An arginine stands at the edge of a sheet of valines, isoleucines and leucine, placing a positive charge beside a largely nonpolar surface. This is the site on our target, a ribonuclease J C-terminal domain-containing protein from the Parcubacteria group, and the binder is a nanobody. Every structure and every effect on binding described here is a computer prediction rather than a measurement.

Target sequence: MVDGLGIGDVGEVVLRDRHMLARDGMFVIVVVIDRKTGQVKGSPDIISRGFVYLRESKELLRDTRRKVIEIVNRAASSGGTVNWSYIKDEIRNKIGQFLYTKTKRRPIILPVIIEV

Starting nanobody: QVQLVESGGGLVQAGGSLRLSCAASGFTSDLYIMHWYRQAPGKEREWVAAIVMHINRKHYADSVKGRFTISRDNAKNTVYLQMNSLKPEDTAVYYCNVQLFDVSDGSKNYWGQGTQVTVSA

Computed backbone of the complex, before any changes:
């Protein structure tokens, strides 16, 4: 069974082609959080640049917003002091993997938290 | 280089209105968030409002919601804060902030020098 060489060769060609798209774009994710409860207020804003797939998929955006809400609210429900650096890392990691699974793109994820 | 210039501050009686302007220049990114902050004497800087420029999404602090409106001039690179029903507790220096996003550098914040708003009883 030979899949390392084939995967590597195809992977490099794909990566080299996507290197001109090397920044698979950028996702800025703005989350407004209630200071008293730590819960997300409203719906997260998603702003993208250079993420070609996203323009056509409202379902992907909706699912992404839902997952962001779940990540933040779960962290707030864990009890102790909320670590925003940890929350941002969780958003980057989980949303990055979700988008890769759905699109095979790896945009830069930039979480922004606004406490109100 | 990024420059932000606030204007429109002044003295106003409680219940009055003011419109603040923030003229932004010196960057080419179209992916950014404009914020208004304020700082009363002896207090920490407080976030007031934001507009997410690409999607024109607006956010407000609870203390100003319903009274303040953030907006933009499509013909100019200028953001406004319309402040209605002003109260003495709105007295502060108001700062414009731009949060720029860059693939290589994450996000960076740039600040104006501020404009004074004074609301008399």
């Amino acid at each position: 069974m030979v899949d390392g060489l084939g995967i590597g060769d195809v992977g490099e060609v794909v990566l080299r082609d996507r290197h001109m798209l090397a920044r698979d774009g950028m996702f800025v994710i703005v989350v407004v959080i209630d200071r008293k409860t730590g819960q997300v207020k409203g719906s997260p804003d998603i702003i993208s640049r250079g993420f070609v797939y996203l323009r056509e998929s409202k379902e992907l955006l909706r699912d992404t917003r839902r997952k962001v809400i779940e990540i933040v609210n779960r962290a707030a429900s864990s009890g102790g002091t909320v670590n925003w650096s940890y929350i941002k890392d969780e958003i980057r990691n989980k949303i990055g993997q979700f988008l890769y699974t759905k699109t095979k793109r790896r945009p830069i994820i930039l979480p922004v938290i606004i406490e109100v | 280089q990024v420059q932000l210039v606030e204007s429109g501050g002044g003295l106003v009686q409680a219940g009055g209105s003011l419109r603040l302007s923030c003229a932004a220049s010196g960057f080419t990114s179209d992916l950014y968030i404009m914020h208004w902050y304020r700082q009363a004497p002896g207090k920490e800087r407080e976030w007031v409002a934001a507009i997410v420029m690409h999607i024109n999404r607006k956010h407000y602090a609870d203390s100003v919601k319903g009274r303040f409106t953030i907006s933009r001039d499509n013909a100019k690179n200028t953001v406004y804060l319309q402040m209605n029903s002003l109260k003495p507790e709105d007295t502060a220096v108001y700062y414009c902030n731009v949060q720029l996003f860059d693939v290589s550098d994450g996000s960076k914040n740039y600040w104006g020098q501020g404009t004074q708003v004074t609301v008399s009883a």

Residues are numbered sequentially along each chain, not by an antibody scheme. The arginine is target R49, and it forms a salt bridge with binder D30 in CDR1. Next door, binder L31 lies on target M26, V28 and I47. CDR2 gathers around target I47 and D45, with binder R57 neutralizing the aspartate. CDR3 covers more of the sheet through F101 and V103, while framework W47 rests on target I114 and V116. This nanobody is the first working design, and each variant is built from, and compared with, the best design up to that point.

F101L, in CDR3, leaves predicted affinity about where it was. The phenylalanine spans target V28, L110 and V112, whereas the leucine reaches only V112. A smaller hydrophobic side chain seems adequate despite its narrower coverage, but it offers no advantage, and F101 stays.

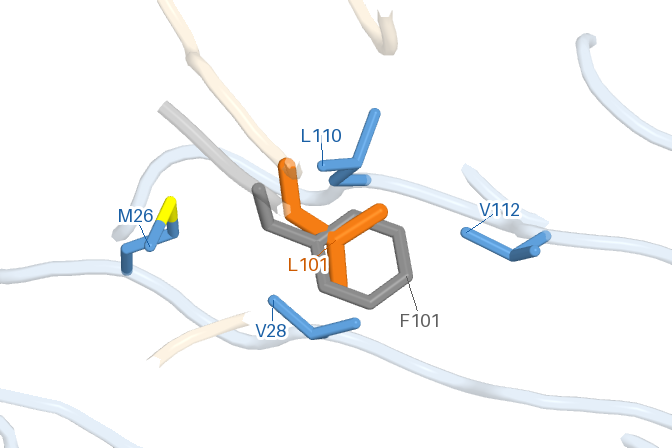
F101L, with the old side chain in gray, the new one in orange, and target M26, V28, L110 and V112 in blue. In every panel, a dashed line is a polar contact in that particular model; the discussion ignores those that don't recur across predictions.

Further along CDR3, G106P performs on a par with the working design in silico. Glycine and proline both merely graze target L110, although the nanobody shifts and its V103 leaves target M26. The loop apparently tolerates proline's restricted backbone without profiting from it.

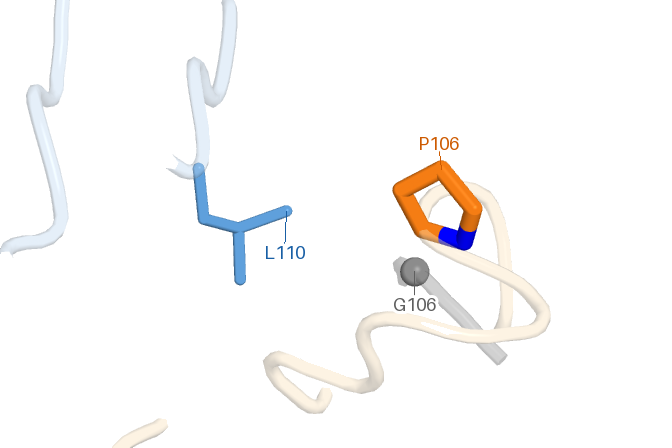
G106P near target L110, with the old binder laid onto the new pose.

G106F likewise gives neither a predicted gain nor a loss. The glycine's faint touch on target L110 gives way to a ring with no lasting partner. A hydrophobic group can contribute little unless it is buried, so the result is reasonable, and glycine is retained.

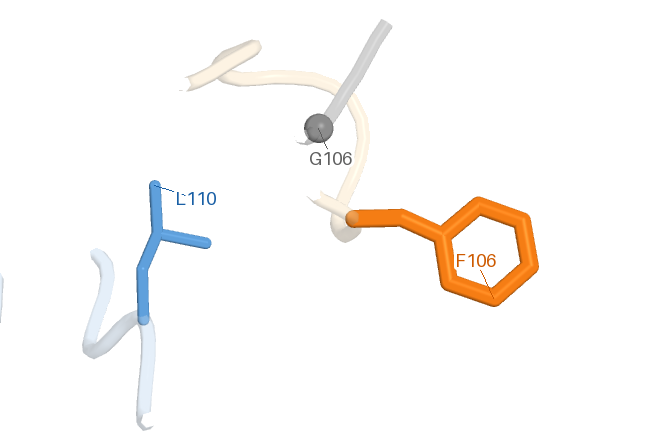
G106F shown with target L110.

With I55R, in CDR2, predicted affinity falls. The isoleucine lies against target D45 and I47; the arginine instead hydrogen-bonds to the backbone of target I46. The binder moves, breaking the hydrogen bond from its H59 to target D45 and separating its V103 from target I108. The new polar contact probably cannot repay what is given up.

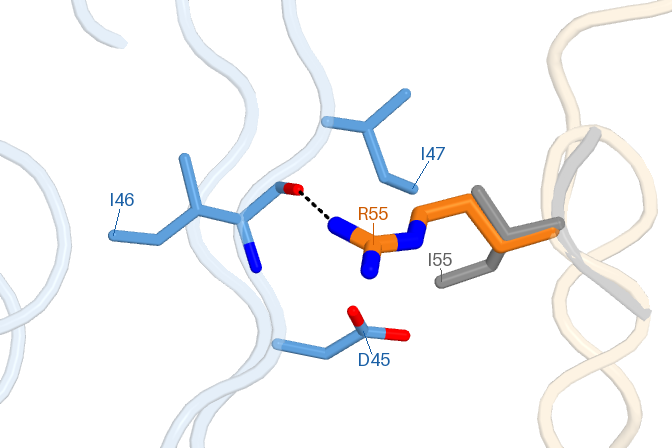
I55R beside target D45, I46 and I47, with the old binder laid onto the new pose.

The CDR2 pair V52Q and R57Y underperforms in silico. Glutamine keeps the valine's contact with target I47 and adds packing and a hydrogen bond to target D45. Tyrosine still touches D45 but cannot reproduce the arginine's salt bridge, and in the altered pose binder I55 loses D45. The missing charge pair is a plausible cause, though the two substitutions cannot be judged separately.

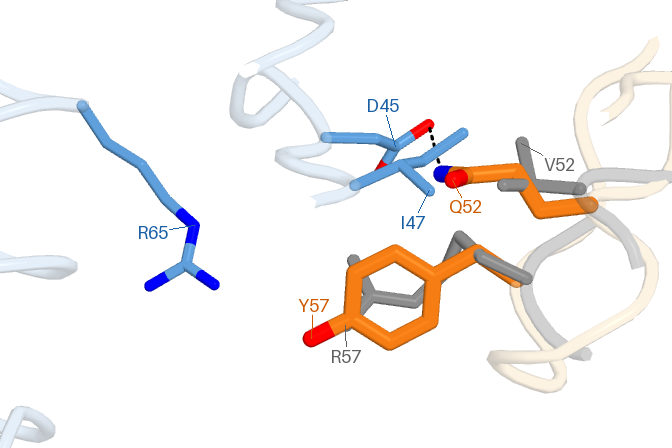
V52Q and R57Y with target D45, I47 and R65, the old binder laid onto the new pose.

Combining D30T and I33R in CDR1 produces a large predicted loss. Beforehand, D30 pairs with target R49 and I33 sits just within reach of target V30 and V112. The variant cannot be placed reliably on the target, so its contacts are unknown. Removing a salt bridge and bringing a charge toward nonpolar valines could each be costly, but both explanations are conjecture.

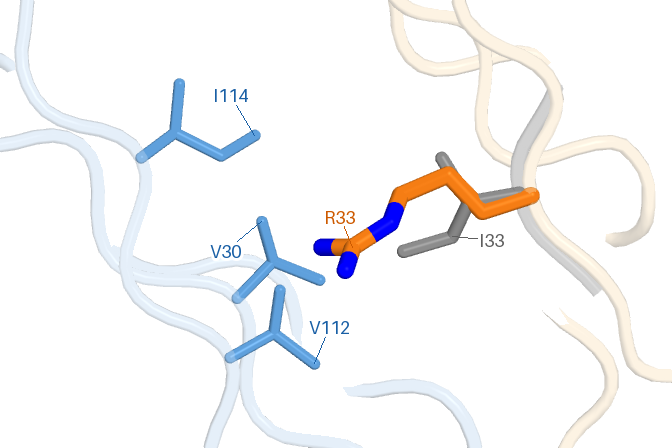
I33R near target V30, V112 and I114, with the variant laid onto the earlier design's pose.

D30F on its own lowers predicted affinity. The phenylalanine lies against target R49 where the aspartate formed a salt bridge, the binder repositions, and its V103 comes off target M26. Aromatic rings often associate well with arginine, yet here an opposite charge appears to serve better. The working design keeps D30.

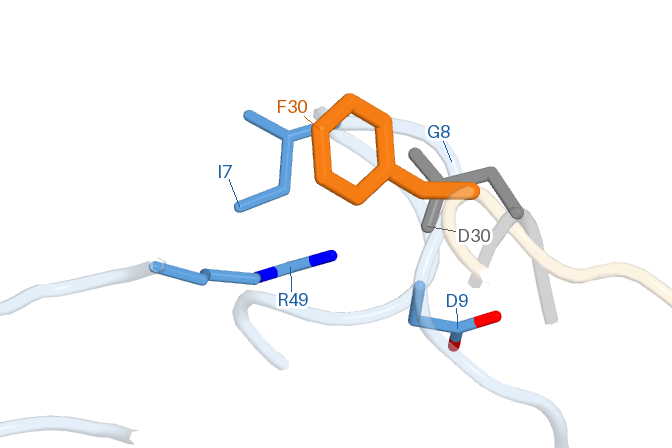
D30F with target I7, G8, D9 and R49, the old binder laid onto the new pose.

Back in CDR2, I55T brings a predicted loss. Threonine is branched like isoleucine but smaller and polar, and it trades packing against target D45 and I47 for a hydrogen bond to D45 as the pose changes. Taken with I55R, this suggests that nonpolar contact is worth more here than a hydrogen bond, whose partners must first give up their bonds to water.

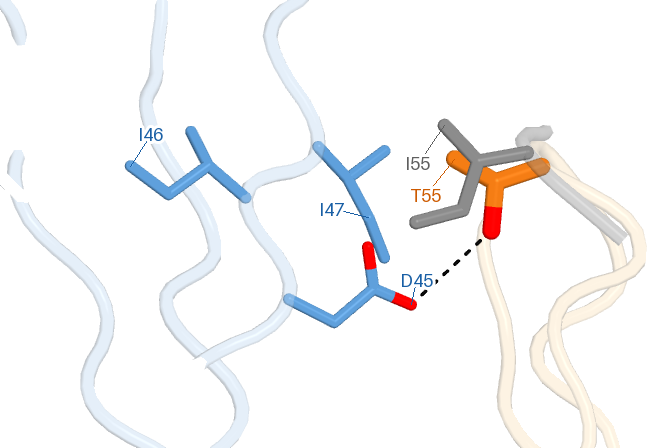
I55T beside target D45, I46 and I47.

The CDR1 substitution L31V outperforms the working design in silico. Leucine touches target M26, V28 and I47, while the shorter valine sits against I47 and R49. Elsewhere, binder I33 settles onto target V112, and binder V103 exchanges target I108 for G25. The smaller side chain may let the neighboring loops seat more comfortably on the sheet. V31 is carried forward.

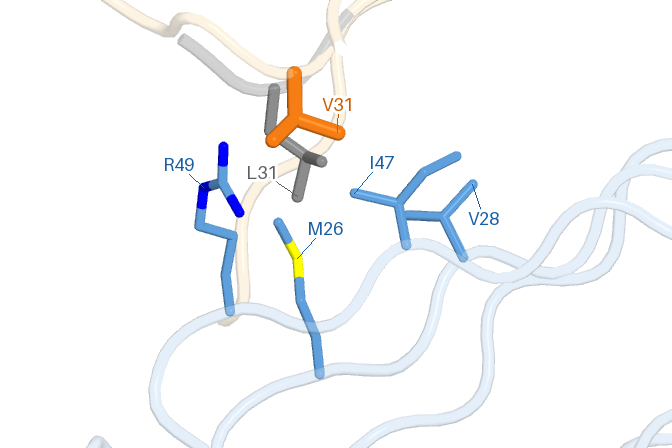
L31V among target M26, V28, I47 and R49.

On this background, H59N in CDR2 raises predicted affinity. The histidine rests on target V32, but the asparagine only brushes V32, I114 and V116. The salt bridge from binder D62 to target K41 disappears, as does the contact of binder V103 with target G25. These thinning contacts do not explain the improvement. N59 joins V31 in the working design.

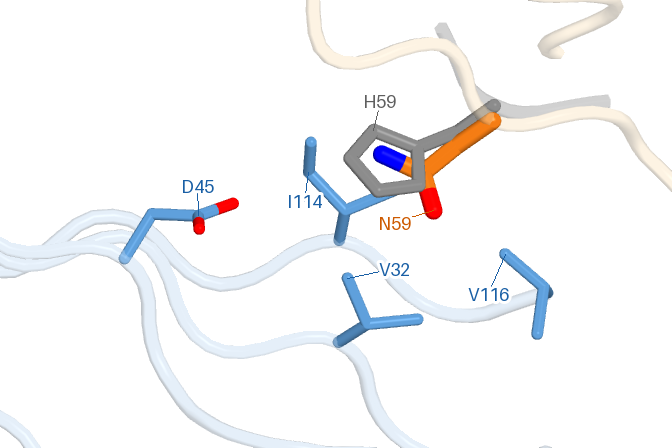
H59N with target V32, D45, I114 and V116.

When V31F and I33V are made together in CDR1, predicted affinity falls sharply. The phenylalanine keeps target I47, leaves R49 and spreads over V28, V30 and V112, while binder residue 33 moves from target V112 to I114. In the shifted complex, binder V52 loses target V30 and binder F101 loses target M26 and V28. The new ring may be crowding out its neighbors, although I33V could share the responsibility.

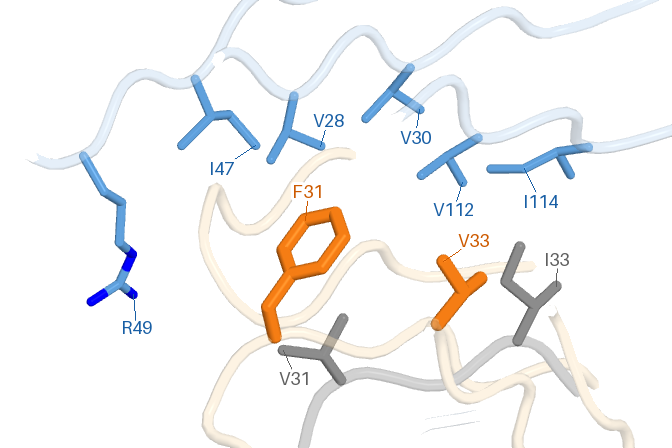
V31F and I33V with target V28, V30, I47, R49, V112 and I114.

N59P makes no appreciable difference in silico. Proline sits against target V32 and I114, which the asparagine only skims. The pose adjusts so that binder V31 reaches target M26, and binder R57 touches target V32 and hydrogen-bonds to the backbone of K41. The added contacts bring no net predicted benefit, and N59 remains.

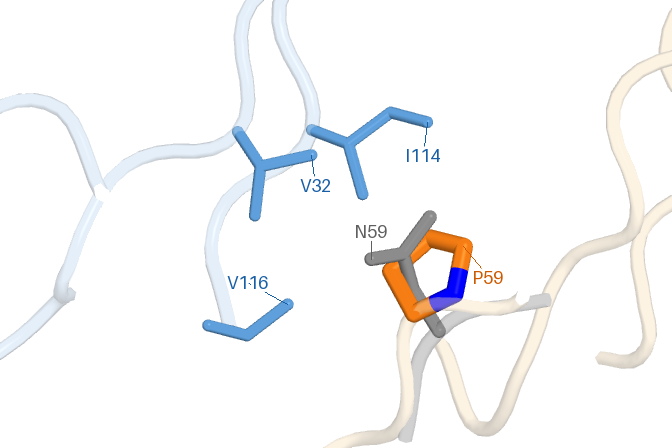
N59P beside target V32, I114 and V116.

With S104F, in CDR3, predicted affinity holds steady. Serine has no persistent partner, whereas phenylalanine finds target A22, and binder V103 regains target G25. An alanine at the margin of the site presumably offers too little surface to reward so large a ring. The substitution is not kept.

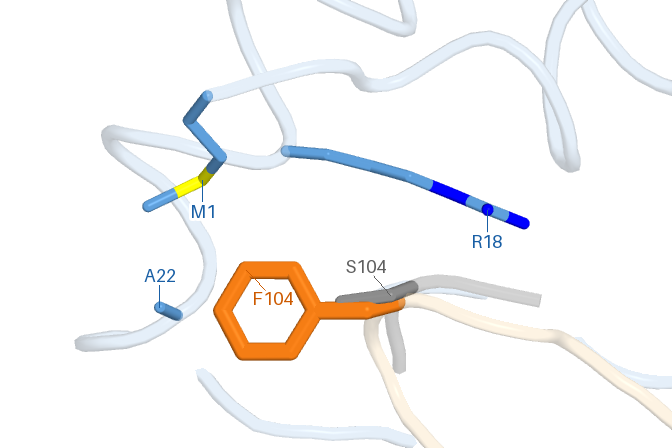
S104F with target M1, R18 and A22, the old binder laid onto the new pose.

V52I, in CDR2, roughly matches the working design in silico. Isoleucine preserves the valine's contact with target V30 and extends to D45, while binder H35 meets target I114. There seems to be room for an extra carbon but little to be earned from it, so valine stays.

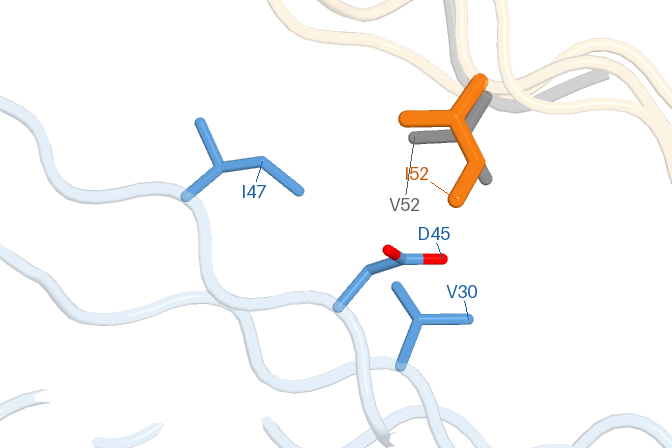
V52I among target V30, D45 and I47.

For N59L the predicted effect is also neutral. Leucine turns the asparagine's light touch into packing against target V32 and I114; binder H35 gains I114 too, but binder V52 loses target V30. Since asparagine, proline and leucine fare alike, the earlier gain at this position may owe more to removing histidine than to any particular replacement. The working design is unchanged.

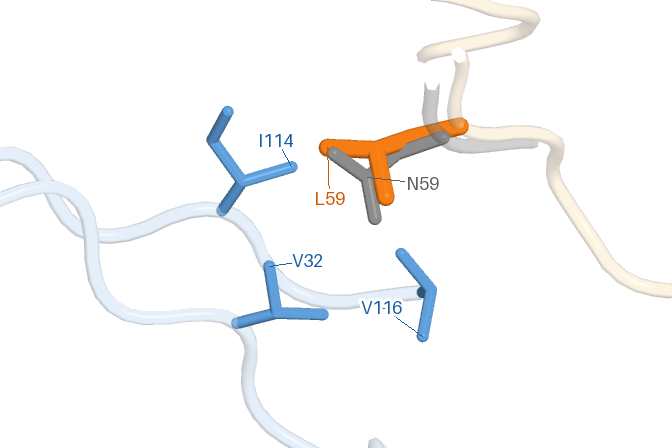
N59L beside target V32, I114 and V116.

G106K, in CDR3, underperforms by a wide margin in silico. The glycine's glancing contact with target L110 goes, and the lysine finds no stable partner. The binder shifts and recovers the salt bridge between its D62 and target K41, so the contacts leave the size of the loss unexplained. Because proline and phenylalanine are tolerated here, albeit in the starting design, the positive charge is a likelier cause than bulk alone.

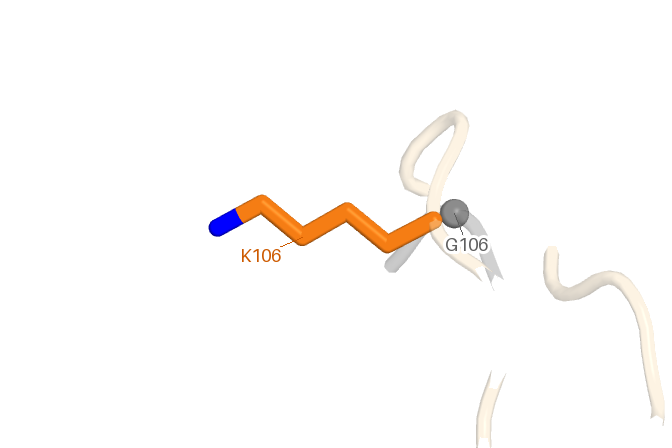
G106K with the old binder laid onto the new pose and no target residue near enough to draw.

H54E in CDR2, together with Q99E in CDR3, yields a predicted gain. In the working design H54 has no steady hold on the target, whereas E54 lies along target I47 and forms a salt bridge with R49. Binder residue 99 touches target V112 both as glutamine and as glutamate. Binder V31 picks up target M26 and binder V103 picks up G25, while binder I55 releases target I47. The new charge pair is the most evident explanation, but neither substitution is tested alone. Both are carried forward.

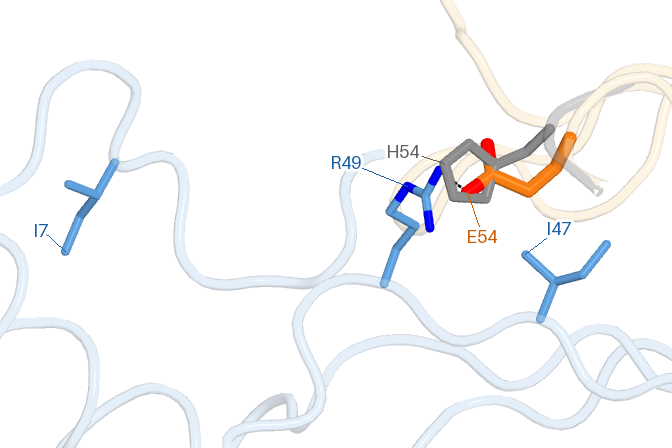
H54E with target I7, I47 and R49.

The best design overall therefore carries L31V, H54E, H59N and Q99E. It far outperforms the starting nanobody in silico, and its interface is modelled with confidence.

Final nanobody: QVQLVESGGGLVQAGGSLRLSCAASGFTSDVYIMHWYRQAPGKEREWVAAIVMEINRKNYADSVKGRFTISRDNAKNTVYLQMNSLKPEDTAVYYCNVELFDVSDGSKNYWGQGTQVTVSA

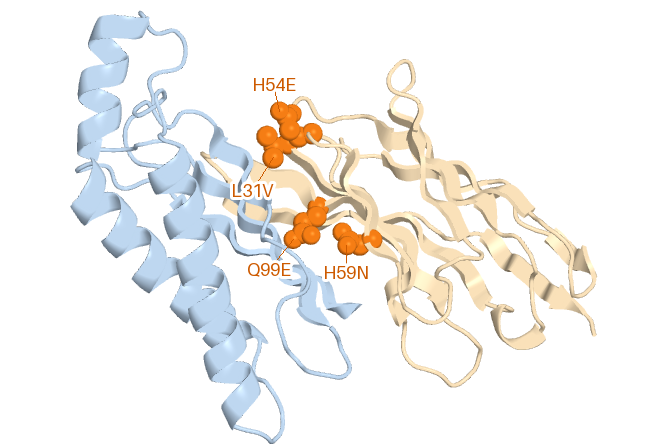
The whole final complex, with the target in pale blue, the binder in pale orange and the side chains that differ from the start as orange spheres.

Against this target, the predictions favor a binder that covers the nonpolar sheet and answers the charges beside it. Target R49 is best met by acidic side chains: binder D30, and E54, whose benefit is seen only in company with E99. Target D45 is paired with the basic binder R57 and flanked by the nonpolar I55. Across the sheet, compact branched residues suit binder positions 31, 33 and 52, with valine preferred to leucine at 31. Binder F101 covers target M26, V28, L110 and V112, although leucine does about as well in the starting design, and framework W47, never varied, covers target I114 and V116. At binder position 59, asparagine is favored over histidine, and proline or leucine serves comparably.

The predictions disfavor variants that give up the salt bridges of binder D30 or R57, put a polar side chain at 55, or place lysine at 106. Arginine at 33 and a bulky ring at 31 also deserve caution, though each is seen only alongside another substitution. Extra hydrophobic bulk at binder positions 104 and 106 earns nothing, and the predicted advantage lies with modestly sized side chains that fit together on the sheet, bordered by complementary charges.